# Mutating a minibinder against a Eubacteriaceae protein-tyrosine phosphatase

The target is a protein-tyrosine phosphatase from Eubacteriaceae, possibly one domain of it.

Target sequence: MKNILFVCTGNTCRSSMAEGIMKDLLKGEDIIIKSAGTDVFFSEPANQKAIDVMSKMGIDIRNHISQILTEELIEEADLILTMTHYHTDSVIRKYAKAIEKTFTLKEYLSLLLEKKGRTQDPDYQLNIDQMNLADPYGQSIGVYRETAKEIKRILEKILKLVL

Starting binder, the first template: DSDKILGEGVIILRKNKKEGIEYLKKHKKEFTDEQKKRLKRAIIKRFGPIEKNPELKELYESF

The predicted pose of the binder on its target:
């Protein structure tokens, strides 16, 4: 796993925070971390609430610039981690060659837990409806903070299972 | 084209295994060998050990 791509809608909230968190968790590793959005019309910084929440976690995403999801980004990625099933479907429709490497965060964690025989773990889920991360856009900084905490928790757990 | 059909089949399979299996089997002749290999890898990576799911095992072995 050398190149990881995070995907959400606008690439200013969930995926920008996921990119920042993963880069922090993997600093010193030779792994490329990128993010993109399915609906990006202009390049723009991360949402200010996302920047503020990340800063309190010791993570600086002020230099983040949103980008549109492209076939090149999808092709280059070894693993594509999305925030919702809708995002996963969007990636697959855009580039069907990605069918074997595209999962939501929660879906990927659940699959790793199954492979490790940890089916009693509360993050192990059989139900596809339970694998979305809610969109914090337009909501309070508290919602952004809880979203960031959940992303970090999931990513830390994924890394413990693959490392 | 056949890439779009493959992608849509996997999207359906993720939401409803029975419908996805029927869709993919219906379009089997439209897939290249490389697309069939990619589908087989995707089934394993997405659904884990297929021995516990007879319908997915049958789909996998049919390609």
């Amino acid at each position: 796993m050398k190149n990881i791509l995070f995907v959400c809608t606008g690439n200013t909230c969930r995926s920008s925070m996921a990119e920042g968190i993963m880069k922090d968790l993997l600093k010193g590793e030779d792994i490329i971390i990128k993010s993109a959005g399915t609906d990006v019309f202009f390049s723009e910084p991360a949402n200010q609430k996302a920047i503020d929440v990340m800063s309190k976690m010791g993570i600086d995403i002020r230099n983040h610039i949103s980008q549109i999801l492209t076939e090149e980004l999808i092709e280059e990625a070894d693993l594509i981690l999305t925030m919702t099933h809708y995002h996963t479907d969007s990636v697959i429709r855009k580039y069907a060659k990605a069918i074997e490497k595209t999962f939501t965060l929660k879906e990927y964690l659940s699959l790793l837990l199954e492979k490790k025989g940890r089916t009693q773990d509360p993050d192990y889920q059989l139900n596809i409806d339970q694998m979305n991360l809610a969109d914090p856009y337009g909501q309070s900084i508290g919602v952004y903070r809880e979203t960031a905490k959940e992303i970090k928790r999931i990513l830390e757990k994924i890394l413990k299972l693959v490392l | 084209d056949s890439d779009k059909i493959l992608g849509e089949g996997v999207i359906i399979l993720r939401k409803n295994k029975k419908e996805g299996i029927e869709y993919l089997k219906k379009h089997k002749k439209e897939f290249t060998d490389e697309q069939k290999k990619r589908l087989k890898r995707a089934i394993i990576k997405r659904f884990g050990p297929i021995e516990k799911n007879p319908e997915l095992k049958e789909l996998y072995e049919s390609f």

All structures and effects on binding below are a prediction model's estimates, not measurements.

## Trial 1

A42->K with R46->I, both in binder helix 3, is predicted to be very harmful. In the template, A42 rests against target I99 and E100, while R46 hydrogen-bonds to the backbone of target I99 and T102, touches F103 and pairs with E107. The variant cannot be placed reliably. Lysine may be too long for alanine's space, and isoleucine cannot make arginine's polar contacts.

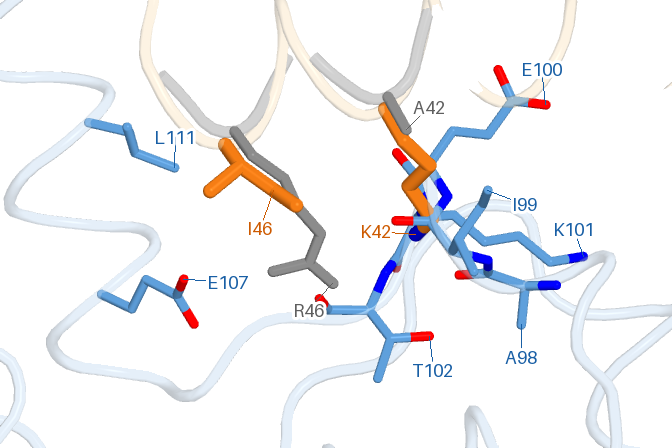
R46->I and A42->K are overlaid on the template's pose near target I99, E100, T102 and E107, with old side chains gray, new ones orange and target residues blue. In every panel, a dashed line is a polar contact in that particular model; the text counts only contacts that most of the models share.

## Trial 2

In helix 1, G7->K and R14->E are predicted to be very harmful together. G7 grazes target I92, A96 and I99, and R14 hydrogen-bonds to target H85 and forms salt bridges with D89 and E107. No dependable binding mode remains. Glutamate would face two acids, and lysine may crowd the gap that glycine leaves.

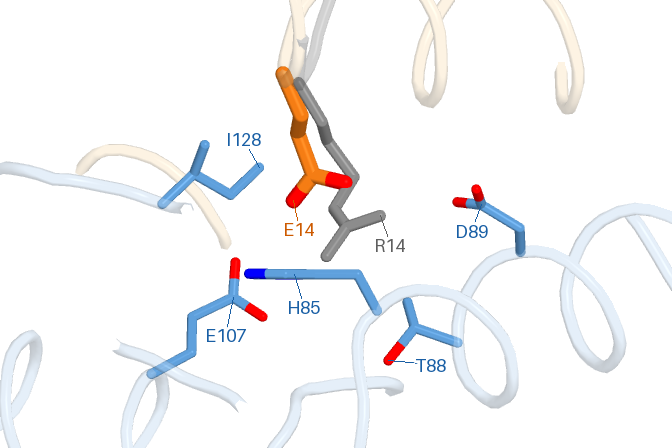
R14->E is overlaid on the template's pose near target H85, D89 and E107.

## Trial 3

The prediction for E8->D in helix 1 and L39->F in helix 3 is harmful. Aspartate keeps the charge but loses E8's salt bridge to target R93, probably because it is shorter. F39, like leucine, only brushes target I99, and binder V10 loses its contact with that residue.

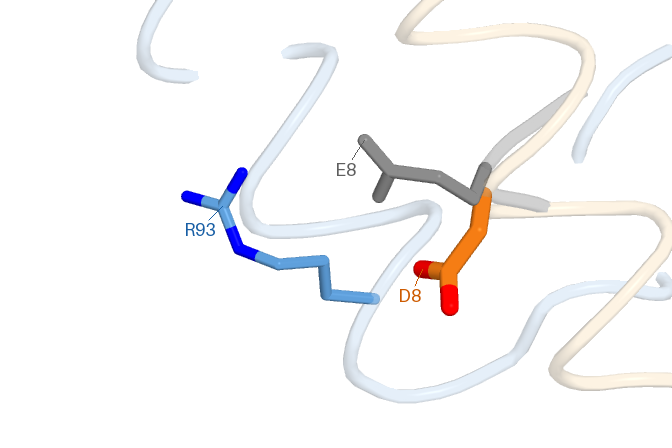
E8->D is shown with target R93.

## Trial 4

R38->V plus R41->P in helix 3 is predicted to be very harmful. R38 lies against target K97 and I99, which valine hardly reaches. Proline gives up R41's salt bridge to target E100 and may distort the helix. Binder K45 also loses its bridge to that glutamate.

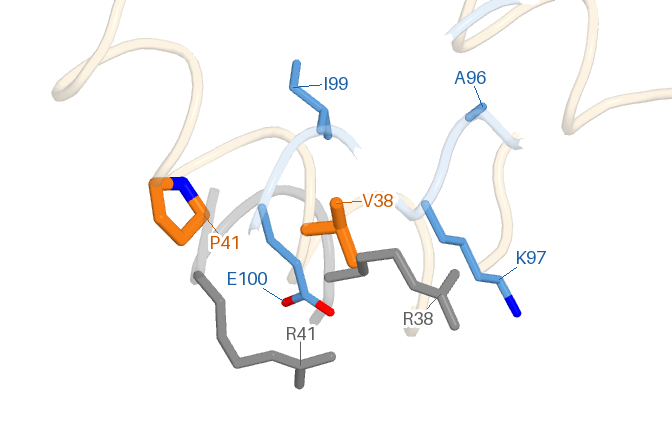
R38->V and R41->P are shown with target K97, I99 and E100.

## Trial 5

Combining L6->V and G7->W in helix 1 is predicted to be very harmful. L6 leans on target I99, with G7 close to the same surface, but the variant has no trustworthy pose. Tryptophan, like lysine earlier, may hold the helix off the target, and valine may be too short to replace leucine.

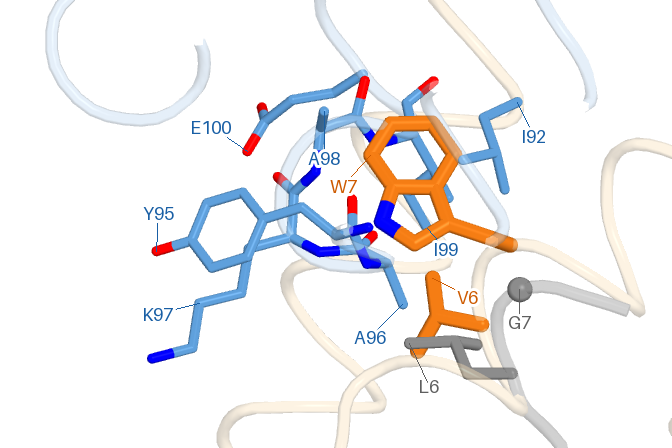
G7->W and L6->V are overlaid on the template's pose near target I92, A96 and I99.

## Trial 6

K15->R in helix 1 and K57->F in helix 4 are predicted to be harmless, with no real gain, so the template stays. Arginine trades K15's salt bridge with target D89 for a faint contact with target I128, suggesting that this bridge is dispensable. Position 57 makes no lasting target contact in either form.

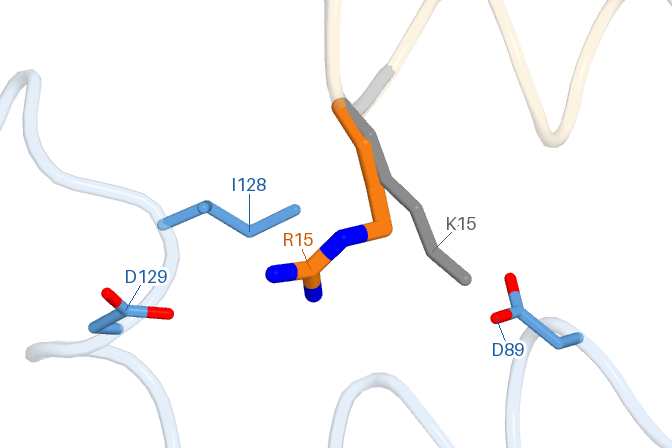
K15->R is shown with target D89 and I128.

## Trial 7

E8->P with V10->H, both in helix 1, is predicted to be very harmful. The template uses E8 to pair with target R93 and V10 to cover target I99, whereas the variant's placement is uncertain. Proline removes the charge and may kink the helix, while histidine brings polar atoms to a hydrophobic contact.

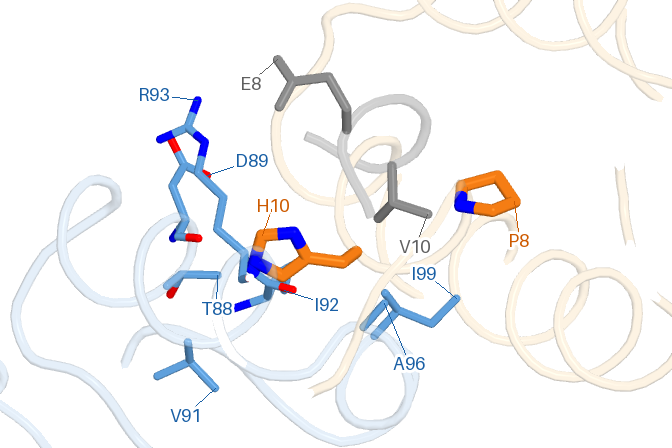
V10->H and E8->P are overlaid on the template's pose near target I92, R93 and I99.

## Trial 8

In helix 3, R38->E and R46->M are predicted to be harmful. E38 exchanges arginine's packing against target K97 and I99 for a salt bridge with K97. M46 loses arginine's hydrogen bonds and salt bridge and only skims target F103, E107 and L111. The new ion pair apparently does not offset the losses.

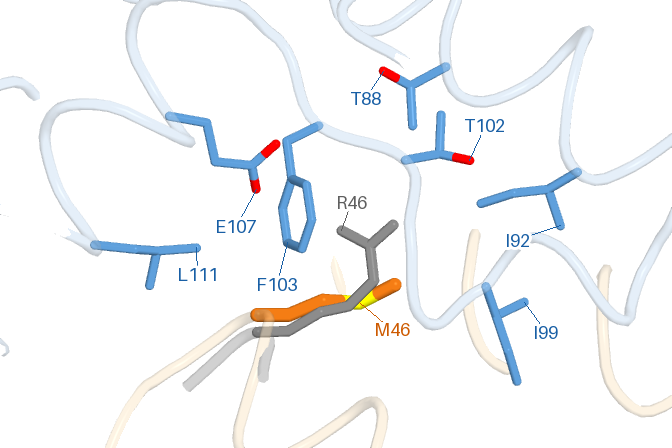
R46->M is shown with target I99, T102, F103 and E107.

## Trial 9

The helix 3 pair L39->Y and A42->M is predicted to be harmful. Tyrosine loses leucine's light contact with target I99. Methionine keeps alanine's contacts with target I99 and E100, but binder R14 loses its bridge to target E107. The added bulk may alter how the binder sits.

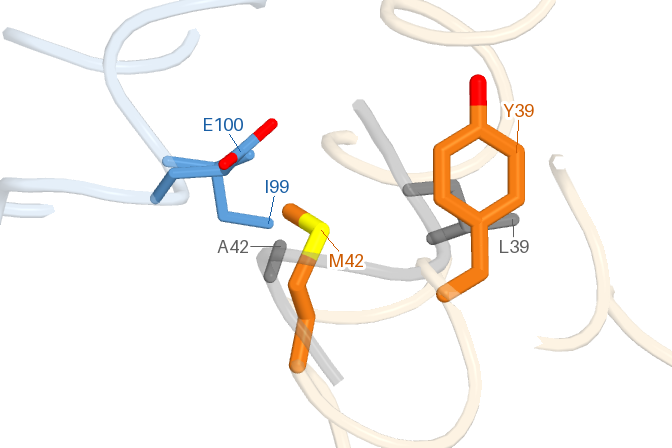
A42->M and L39->Y are shown with target I99 and E100.

## Trial 10

E8->K in helix 1 with A42->I in helix 3 is predicted to be very harmful. No reliable complex emerges. Lysine would turn E8's attraction to target R93 into repulsion, and branched isoleucine may not fit where A42 meets target I99 and E100.

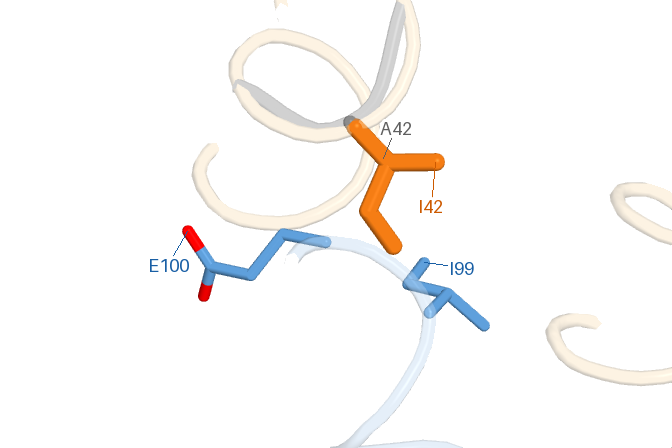
A42->I is overlaid on the template's pose near target I99 and E100.

## Trial 11

G7->W and A42->W together are predicted to be very harmful. Both original residues are tiny and approach target I99, one from helix 1 and the other from helix 3. The variant finds no convincing position, consistent with too little room for these rings.

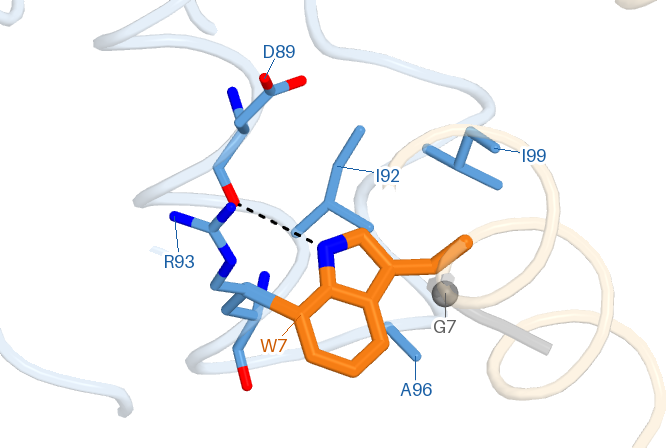
G7->W is shown with target I92, A96 and I99.

## Trial 12

R38->L with R46->T in helix 3 is predicted to be helpful, and the variant becomes the template. Leucine keeps the contacts with target K97 and I99, adds E100, and removes a positive charge beside K97. Threonine gives up R46's polar contacts, but binder R14 takes over the hydrogen bonds to the backbone of target I99 and T102, leaving H85 and T88. Either the hydrophobic packing or this rearrangement could account for the gain.

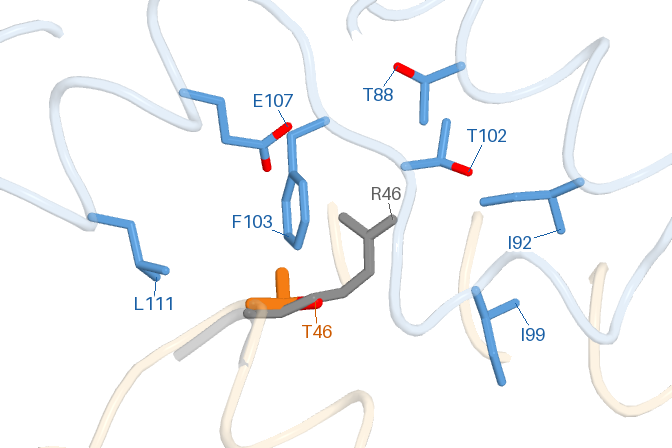
R46->T is shown with target I99, T102, F103 and E107.

## Trial 13

I11->L in helix 1 and L38->Q in helix 3 are predicted to be very harmful. L11 retains target D89 and I92 but swaps R93 for I99, and binder E8 loses its bridge to target R93. Q38 hydrogen-bonds to the backbone of target K97 but no longer covers I99. Binder L6 and A42 also leave target I99, suggesting a looser hydrophobic fit.

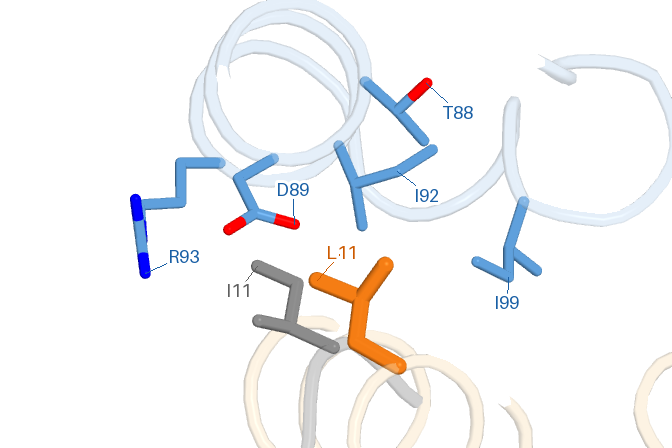
I11->L is shown with target D89, I92, R93 and I99.

## Trial 14

For R41->N and A42->D in helix 3, the prediction is very harmful. Asparagine reduces the salt bridge with target E100 to a hydrogen bond and packing. D42 loses alanine's contact with target E100 and sets a charge against hydrophobic I99, probably a poor match. Binder R14 also loses its bridge to target E107.

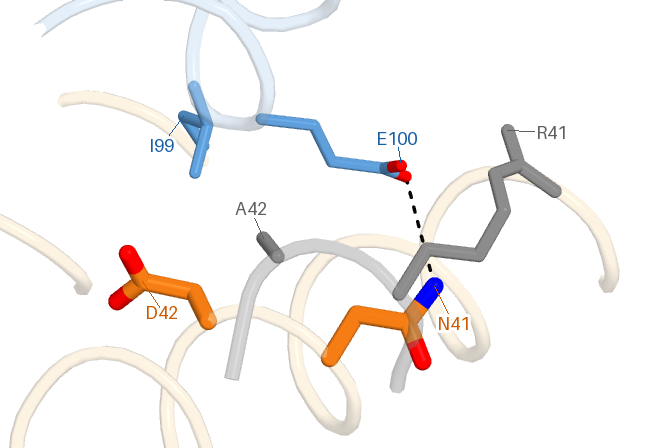
A42->D and R41->N are shown with target I99 and E100.

## Trial 15

I11->K in helix 1 plus L38->N in helix 3 is predicted to be very harmful. In the template, I11 sits against target D89, I92 and R93, and L38 against target K97, I99 and E100. With both replaced by polar residues, the pose is unresolved, plausibly because each helix loses a hydrophobic anchor.

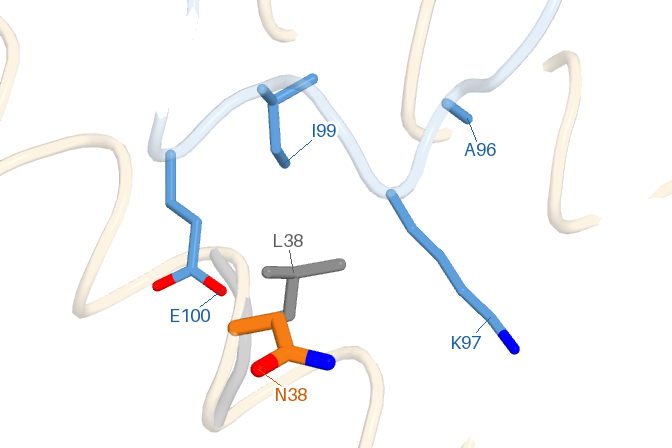
L38->N is overlaid on the template's pose near target K97, I99 and E100.

## Trial 16

D3->W in helix 1 and L38->F in helix 3 are predicted to be helpful, and both carry forward into the template. D3 only grazes target A96 and K97, whereas tryptophan lies against K97. Phenylalanine keeps leucine's three partners, target K97, I99 and E100. Binder R14 leaves the target backbone for H85 and D89. The two rings may bury more surface around target K97, though their contributions cannot be separated.

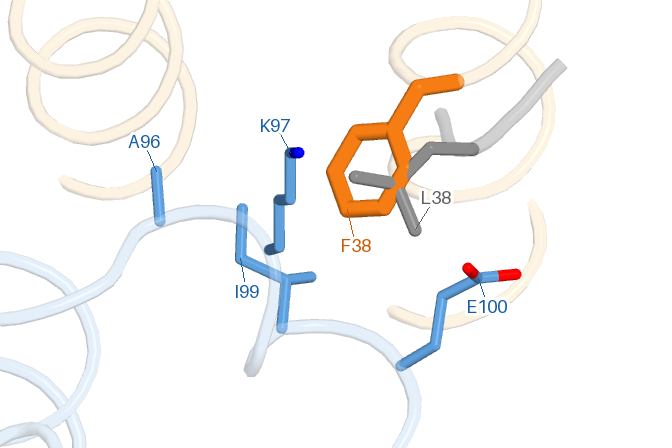
L38->F is shown with target K97, I99 and E100.

## Trial 17

In helix 1, L6->R with K15->F is predicted to be very harmful. L6 now only brushes target I99, and K15 pairs with target D89 while lying near positively charged R93. The variant cannot be positioned with confidence. Since losing that bridge is tolerated in trial 6, the cause may be a charge near target I99 or a ring at a polar site.

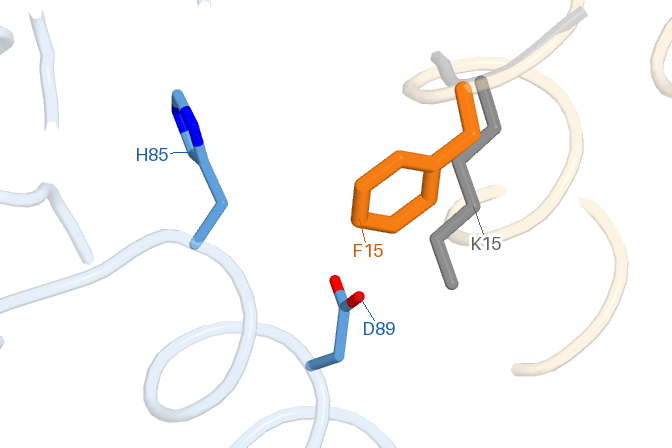
K15->F is overlaid on the template's pose near target H85 and D89.

## Trial 18

F38->H and A42->I in helix 3 are predicted to be very harmful. Histidine keeps only target E100 of phenylalanine's three partners. I42 still touches target I99, but the binder shifts, breaking the salt bridges from its K15 to target D89 and from its R41 to target E100. A more polar ring and extra bulk could both contribute.

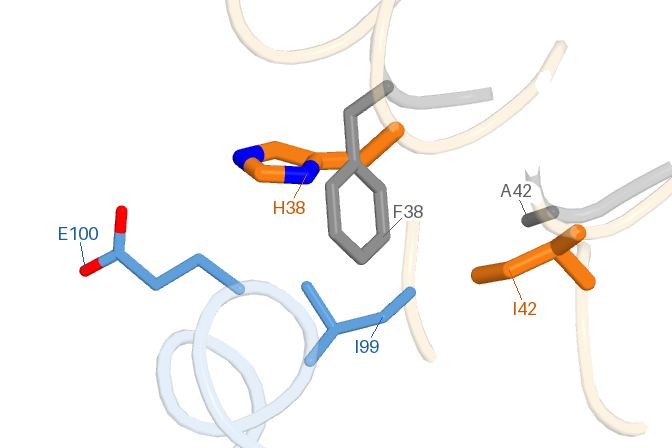
F38->H and A42->I are shown near target I99 and E100, with the old binder overlaid on the new pose.

## Trial 19

R14->N in helix 1 with R41->A in helix 3 is predicted to be very harmful. R14 pairs with target D89 and touches H85 and I128, while R41 pairs with target E100. Neither replacement keeps a lasting contact, probably because both are short and uncharged.

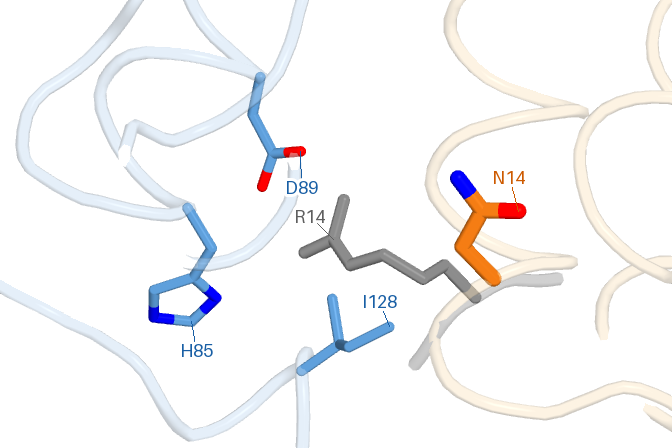
R14->N is shown with target H85, D89 and I128.

## Final design and target preferences

The best design comes from trial 16 and carries D3->W, R38->F and R46->T. It is predicted to be far better than the start, with a confidently modelled interface.

Final sequence: DSWKILGEGVIILRKNKKEGIEYLKKHKKEFTDEQKKFLKRAIIKTFGPIEKNPELKELYESF

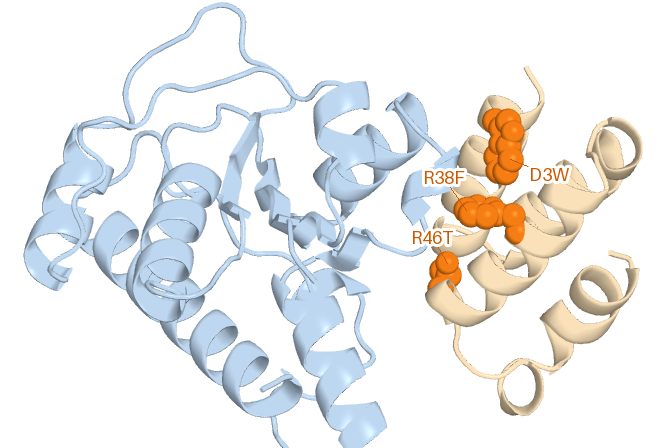
The whole final complex shows the target in pale blue, the binder in pale orange and the side chains that differ from the start as orange spheres.

Every trial changes two residues, so preferences at single positions are inferences. The predictions favor hydrophobic cover for target I92, I99 and the stem of K97, supplied by binder V10, I11, W3 and a leucine or phenylalanine at 38. They favor small residues at binder positions 7 and 42, where every variant with a larger one fares worse.

Around this patch, the predictions favor long, complementary charges: binder E8 for target R93, R14 for target D89, and R41 for target E100. Binder K45, never mutated, hydrogen-bonds to the backbone of target I99 and T102. Binder position 15 appears to accept lysine or arginine, and position 46 can be threonine. The changes to avoid, on these predictions, are bulk at 7 and 42, polar replacements for the hydrophobic anchors, proline in the contacting helices, and shortening or reversing the charges at 8, 14 and 41.